Designing a minibinder against phosphoglycolate phosphatase

The target is phosphoglycolate phosphatase from Pseudoalteromonas luteoviolacea. Its site includes a helical face running from T67 to E78, the nearby V49 and F114, and loops bearing D10, N110, D136, E139 and D167.

Target sequence: MTKAILFDLDGTLLDTSDDLGAALNHVLKEHGLPTLSKSEYSPAISDGVKALLEVGFKEKLKNYDLTTLRQQVLDYYESNIAIHSHCFTGIDKLLQHLHQNGVAVGIVTNKPEFLTFPLLKHIDTLKNIEVVVCGDTLEVAKPHPDPLLFAAEKLGVPASKASYVGDAERDIAAAKAAKMRSIAALWGFIPSLEEAQSWQADLNLNHPTDIISHI

Starting binder, 66 residues: MNVDTPAQRRYLAAFKSLMARRIAKGRLEELGITLEEFKALTPEEKADFLEDNGLVDDFFDFLFAR

The predicted pose of the binder on its target:
């Protein structure tokens, strides 16, 4: 019987892609360049900000200092942290079900504290989650198991009775190393279905509410 | 230096995480600088140290990590 579920944040609980896209488009505009549509920037979300800048600036990227551009994206993103960000469909129903059934919930993300906590303040569905482990909360981050083990300890639940849900290879690796059930969030920012399947998670789920039948 | 600026908060967060990560800690020791010595650097000196030692990508990978 599952006693706790730990979740990744970006790409699992929250769709944060359009705030990152807005930050990229702001920087493009500041440099007099055309902005990108959602379909143009979305494929690069899983590959990080350098990849987003490459897609946006293309061959012109060589004309700029990459450190300056990354700083500009970060400045805008931090100042506009939760304009478009929202829970994936079904997360609110899932969290209500977990609460009603006494299943503890925590967040384990590699996102830094200074971005994570302001983001969470804007998301009413997530505001009551008290155990939050960020990328800089401990000396190590995912795929190391310690962030997951730390969160489970704070919830008072043994790893063998916890599950971890995430949308990246590092999430599945961390869960396996922590000896927790591993759940791949196929609704998130996965690189491809084939790659996500290669992570060999214990469960590959297409919708957040599918978790309910496995607890 | 004004520790309340957005730039200072980002440097402090990245410094905390980079110093807490095993790989970054080992990199400092390989480069002959102690954790205490690195902590004593100004934000500009920390940024220069990261650039001079090929750690800028690690720094931004942390800041944009998810």
């Amino acid at each position: 019987m599952t006693k706790a579920i730990l979740f990744d944040l970006d790409g699992t609980l929250l769709d944060t892609s359009d705030d990152l896209g807005a930050a990229l488009n702001h920087v493009l505009k500041e440099h007099g360049l055309p902005t990108l549509s959602k379909s143009e920037y979305s494929p690069a979300i899983s590959d990080g900000v350098k990849a987003l800048l490459e897609v946006g600036f293309k061959e012109k990227l060589k004309n700029y200092d990459l450190t300056t551009l990354r700083q500009q994206v970060l400045d805008y993103y931090e100042s506009n942290i939760a304009i478009h960000s929202h829970c994936f469909t079904g997360i609110d129903k899932l969290l209500q079900h977990l609460h009603q059934n006494g299943v503890a919930v925590g967040i384990v993300t590699n996102k830094p504290e200074f971005l994570t906590f302001p983001l969470l303040k804007h998301i009413d569905t997530l505001k009551n989650i008290e155990v939050v482990v960020c990328g800089d909360t401990l000396e190590v981050a995912k795929p190391h198991p310690d962030p997951l083990l730390f969160a489970a300890e704070k919830l008072g639940v043994p790893a063998s009775k916890a599950s971890y849900v995430g949308d990246a290879e590092r999430d599945i690796a961390a869960a396996k190393a922590a000896k927790m059930r591993s759940i791949a969030a196929l609704w998130g920012f996965i690189p491809s279905l084939e790659e996500a399947q290669s992570w060999q998670a214990d469960l590959n789920l297409n919708h957040p509410t599918d978790i309910i039948s496995h607890i | 230096m004004n520790v309340d600026t957005p730039a200072q908060r980002r440097y402090l967060a990245a410094f905390k995480s980079l110093m807490a990560r095993r790989i970054a800690k080992g990199r400092l020791e390989e480069l002959g600088i102690t954790l205490e010595e690195f902590k004593a650097l100004t934000p500009e000196e920390k940024a220069d140290f990261l650039e001079d030692n090929g750690l800028v990508d690690d720094f931004f990978d942390f800041l944009f990590a998810r």

All structures and binding effects here are computed estimates that only experiments could confirm. Each variant is compared with the parent, meaning the best design so far.

1. Is the variant with A to S at position 13 predicted to bind more tightly than the parent? No, predicted binding is essentially unchanged. Neither side chain makes steady contact with the target from this spot in helix 1. Binder F64 gains a contact with target L20, to no evident benefit, and A13 stays.

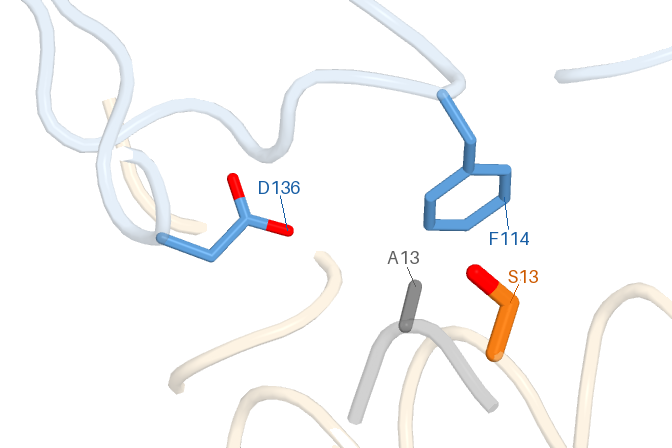
A to S at position 13 near target F114 and D136, with the old side chain gray, the new one orange and target residues blue. Dashes in these pictures mark polar contacts in a single prediction; only those that persist from model to model count as bonds in the text.

2. What would you expect from F to Y at position 38? Expect weaker binding, and no reliable placement on the target. F38, in helix 2, has no lasting target contact, so the interface does not explain this. The added hydroxyl may disturb the binder's own packing.

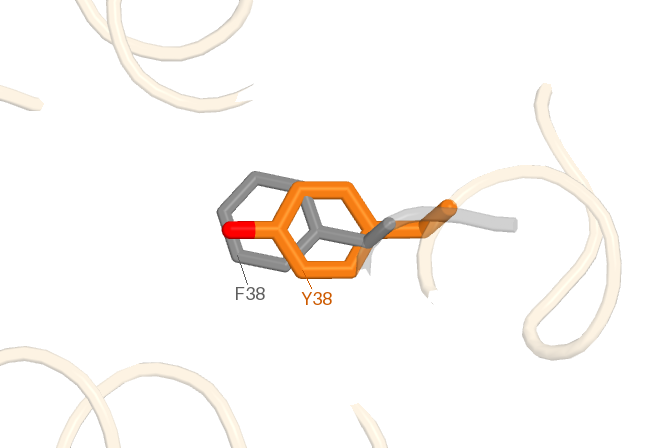
F to Y at position 38, overlaid on the parent's pose, with no target residue close enough to draw.

3. With Y to H at position 11 and F to L at position 59, does the binder hold on as well as before? Yes, and it is predicted to do better. Neither old residue steadily touches the target, nor does L59 in helix 4, but H11 in helix 1 hydrogen-bonds to target Q71. That bond may help, though the swaps are not tested separately. Both carry forward.

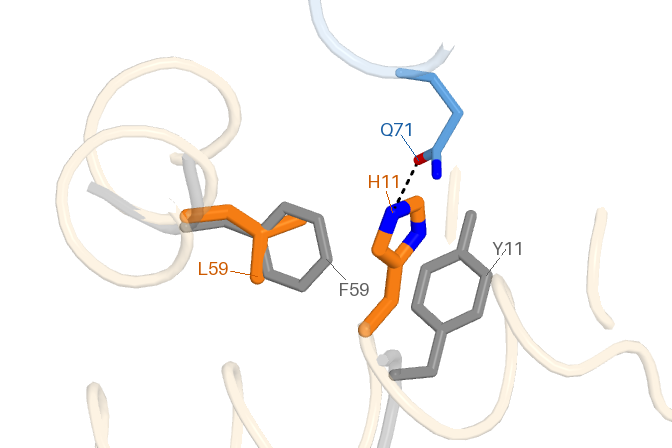
Y to H at position 11 and F to L at position 59, with target Q71.

4. Does R to M at position 66 tighten binding? No; predicted binding is far weaker, with no dependable pose. The parent's terminal R66 forms a salt bridge with target D167, packs against target D10 and F189, and makes hydrogen bonds involving the backbone at target D10, T109 and N110. Methionine is long but uncharged, and probably cannot satisfy this acidic pocket.

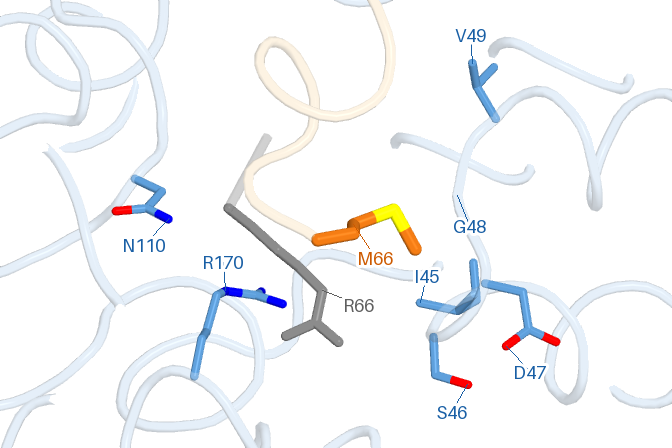
R to M at position 66, overlaid on the parent's pose, near target S46, V49, N110 and R170.

5. What would you expect from R to H at position 10? Expect much weaker binding, with the binder's placement uncertain. Binder R10, in helix 1, pairs with target D75 in the starting design and with target E78 in the parent. Histidine is shorter and mostly neutral, so it likely cannot maintain either salt bridge.

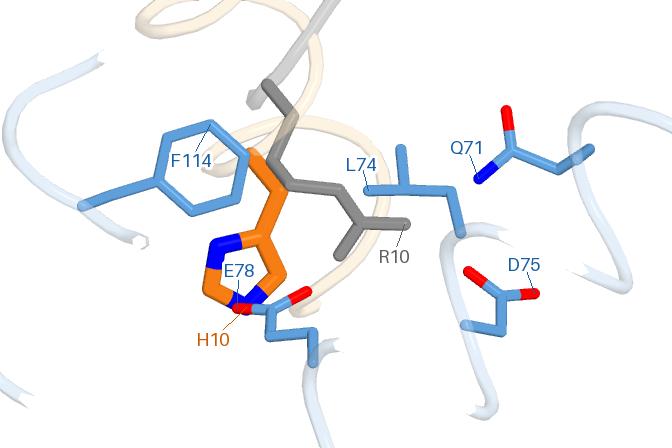
R to H at position 10, with target D75, E78 and F114.

6. Does the binder keep its grip with F to S at position 64 and R to K at position 66? No, the predicted grip is far poorer, and no convincing pose emerges. F64, in helix 4, packs against target V49, V73 and L74, a hydrophobic patch that serine can hardly cover. Lysine retains the charge of R66 but offers fewer hydrogen bonds. Either swap, or both, could be responsible.

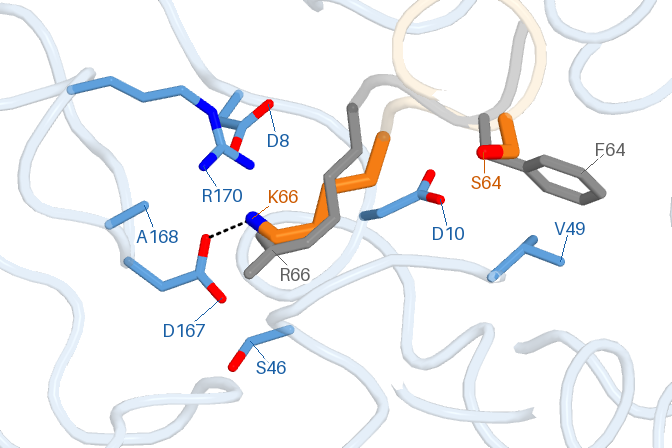
F to S at position 64 and R to K at position 66, with target D10, V49, D167 and R170.

7. Does the variant with F to W at position 62 bind more tightly? No; it is predicted to bind much more weakly and cannot be placed reliably. F62, in helix 4, rests against target P112 and D136. The larger indole ring may not fit that space.

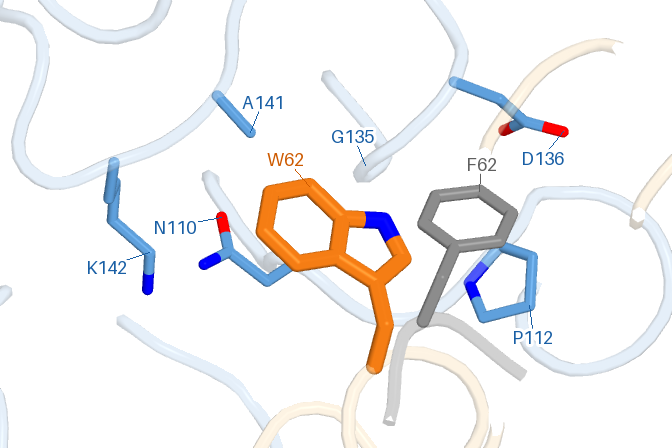
F to W at position 62, with target N110, P112 and D136.

8. What would you expect from E to N at position 51? Expect roughly unchanged binding. Neither residue engages the target from this spot in helix 3, which may be why the lost charge matters little. The parent keeps E51.

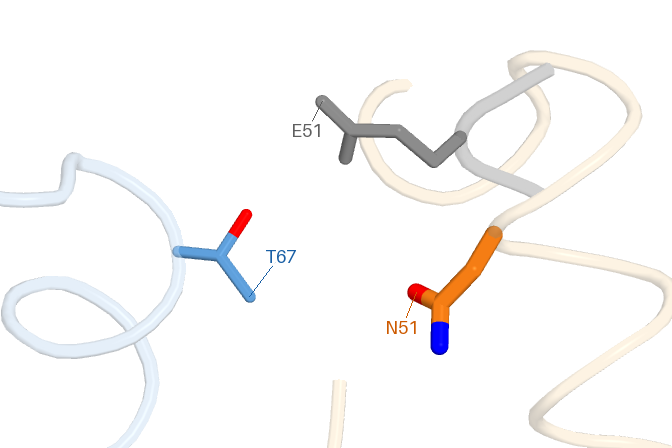
E to N at position 51, with target T67.

9. After R to K at position 21, does the binder hold on as well? Yes, and even better in the prediction. R21, in helix 1, lies against target E139 and V140. K21 keeps the E139 contact and hydrogen-bonds to the backbone of target D136 and T137. Its compact amino group seems to suit the loop's carbonyls, and this variant becomes the parent.

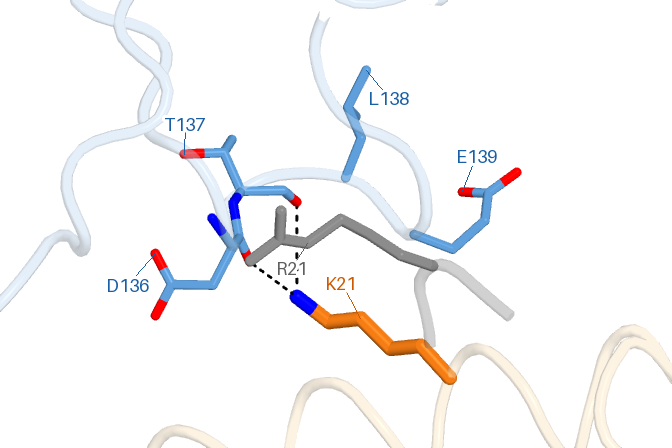
R to K at position 21, with the old binder overlaid on the new pose, beside target D136, T137 and E139.

10. Do D to E at position 57 and F to L at position 62 together tighten binding? No; computed binding is far weaker, and the pose is unresolved. In helix 4, D57 forms a salt bridge with target R70, while F62 lies on target P112 and D136. A longer acid might misalign the bridge and leucine might underfill the ring's space, but their effects cannot be separated.

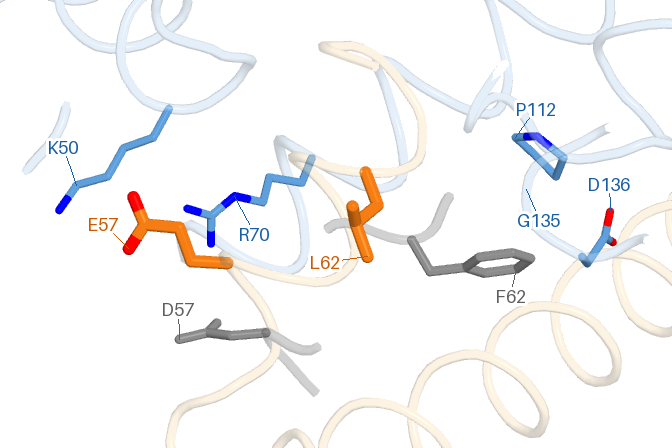
D to E at position 57 and F to L at position 62, with target R70, P112 and D136.

11. What would you expect from H to V at position 11? Expect weaker binding. In the current parent, H11 packs against target L74 and F114 and hydrogen-bonds to target Q71 and E78. Valine keeps the packing but loses both bonds, and binder K21 loses its bond to target T137. Hydrophobic contact alone appears insufficient to replace histidine.

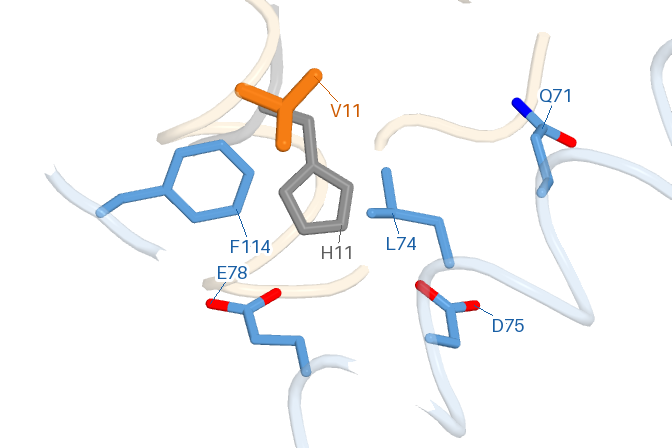
H to V at position 11, with target Q71, L74, E78 and F114.

12. With R to T at position 66, does the binder hold on as before? No, it is predicted to hold far less well. T66 still touches target D10 and hydrogen-bonds to target R170, but the salt bridge to target D167 and the backbone bonds disappear. Binder H11 also loses its bond to target E78, and binder A14 its contact with target F114. As with methionine, a neutral residue seems a poor substitute, even though it avoids the like charge beside target R170.

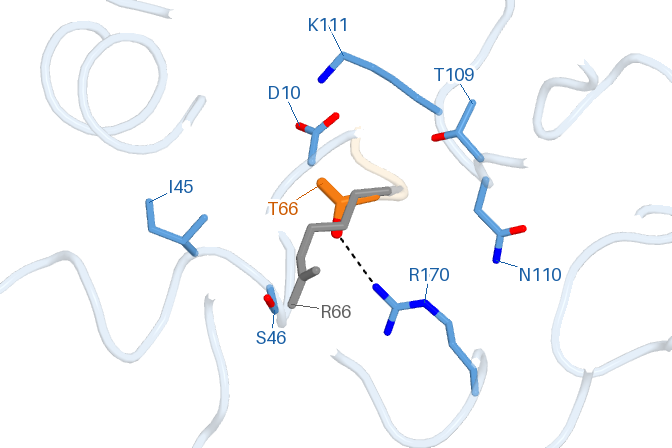
R to T at position 66, with target D10, T109, N110 and R170.

13. Is binding tighter with A to P at position 14 and R to S at position 22? No; predicted binding is much weaker, with no trustworthy pose. In helix 1, A14 sits against target F114 and R22 hydrogen-bonds to the backbone of target E139. Proline may distort the helix and serine may be too short for that bond, so neither can be singled out.

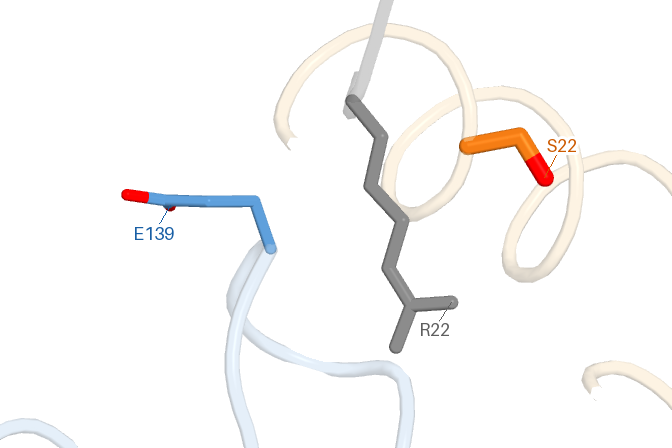
R to S at position 22, overlaid on the parent's pose, with target E139.

14. What would you expect from R to W at position 22? Expect far weaker binding. W22 loses arginine's bond to the target E139 backbone and finds no steady partner. Binder K21 trades its bond to target T137 for one to G135, while binder H11 loses its E78 bond and F114 packing. R22 may therefore help position the whole helix.

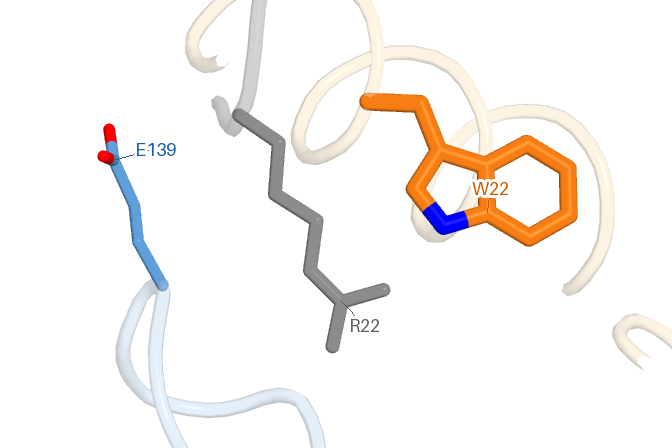
R to W at position 22, with target E139.

15. Does the binder hold on as well with A to W at position 14? No, its modelled hold is far weaker, and its placement is doubtful. Alanine's methyl group already meets target F114, so tryptophan probably crowds the interface.

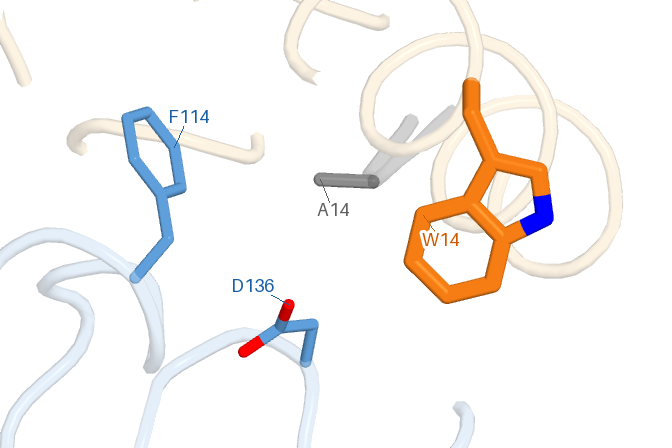
A to W at position 14, overlaid on the parent's pose, with target F114 and D136.

16. Does K to T at position 46 tighten binding? Yes, predicted binding is much tighter. Neither residue makes steady contact with the target from helix 3, so contacts do not explain the gain. An effect on the binder's fold or charge is possible. The swap is kept.

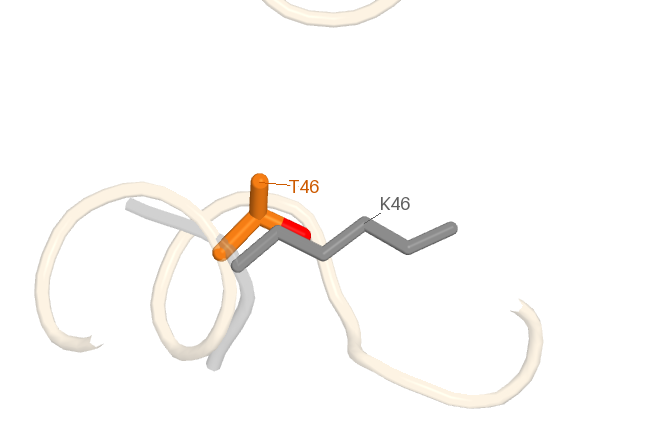
K to T at position 46, with no target residue close enough to draw.

This last variant is the best overall. It carries H11, K21, T46 and L59, has a confidently modelled interface, and is predicted to bind far better than the starting design.

Final binder: MNVDTPAQRRHLAAFKSLMAKRIAKGRLEELGITLEEFKALTPEETADFLEDNGLVDDLFDFLFAR

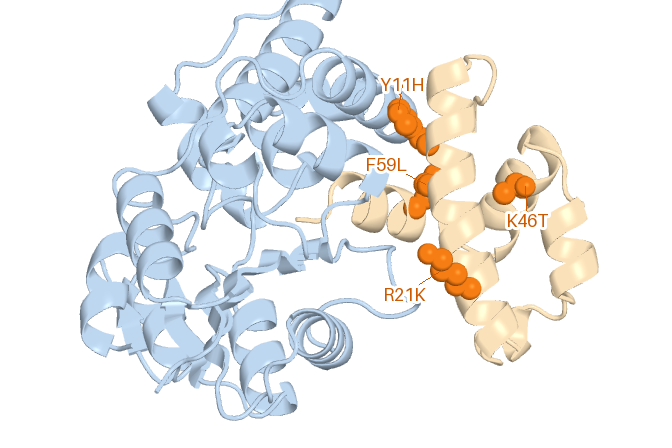
The final complex, with the target pale blue, the binder pale orange and side chains that differ from the start as orange spheres.

For this target, the predictions favor a binder that engages through helix 1, helix 4 and its terminal residue. In helix 1, they favor arginine at 10 for target E78, histidine at 11 for both packing and hydrogen bonding, and a small residue at 14 against target F114. Lysine at 21 and arginine at 22 suit the backbone of the target's D136 to E139 loop.

In helix 4, binder F62 fits against target P112 and D136, while F60, L63 and F64 cover the surface around target R70, L74 and V49, and D57 pairs with R70. Of those last four, 57 and 64 change only in paired swaps and the others are untested. At the terminus, arginine at 66 is favored for the pocket formed by target D10 and D167.

The predictions argue against neutral residues at 66, histidine at 10, valine at 11, and tryptophan at 14, 22 or 62. Positions without target contacts also deserve care: phenylalanine is favored over tyrosine at 38, and threonine over lysine at 46.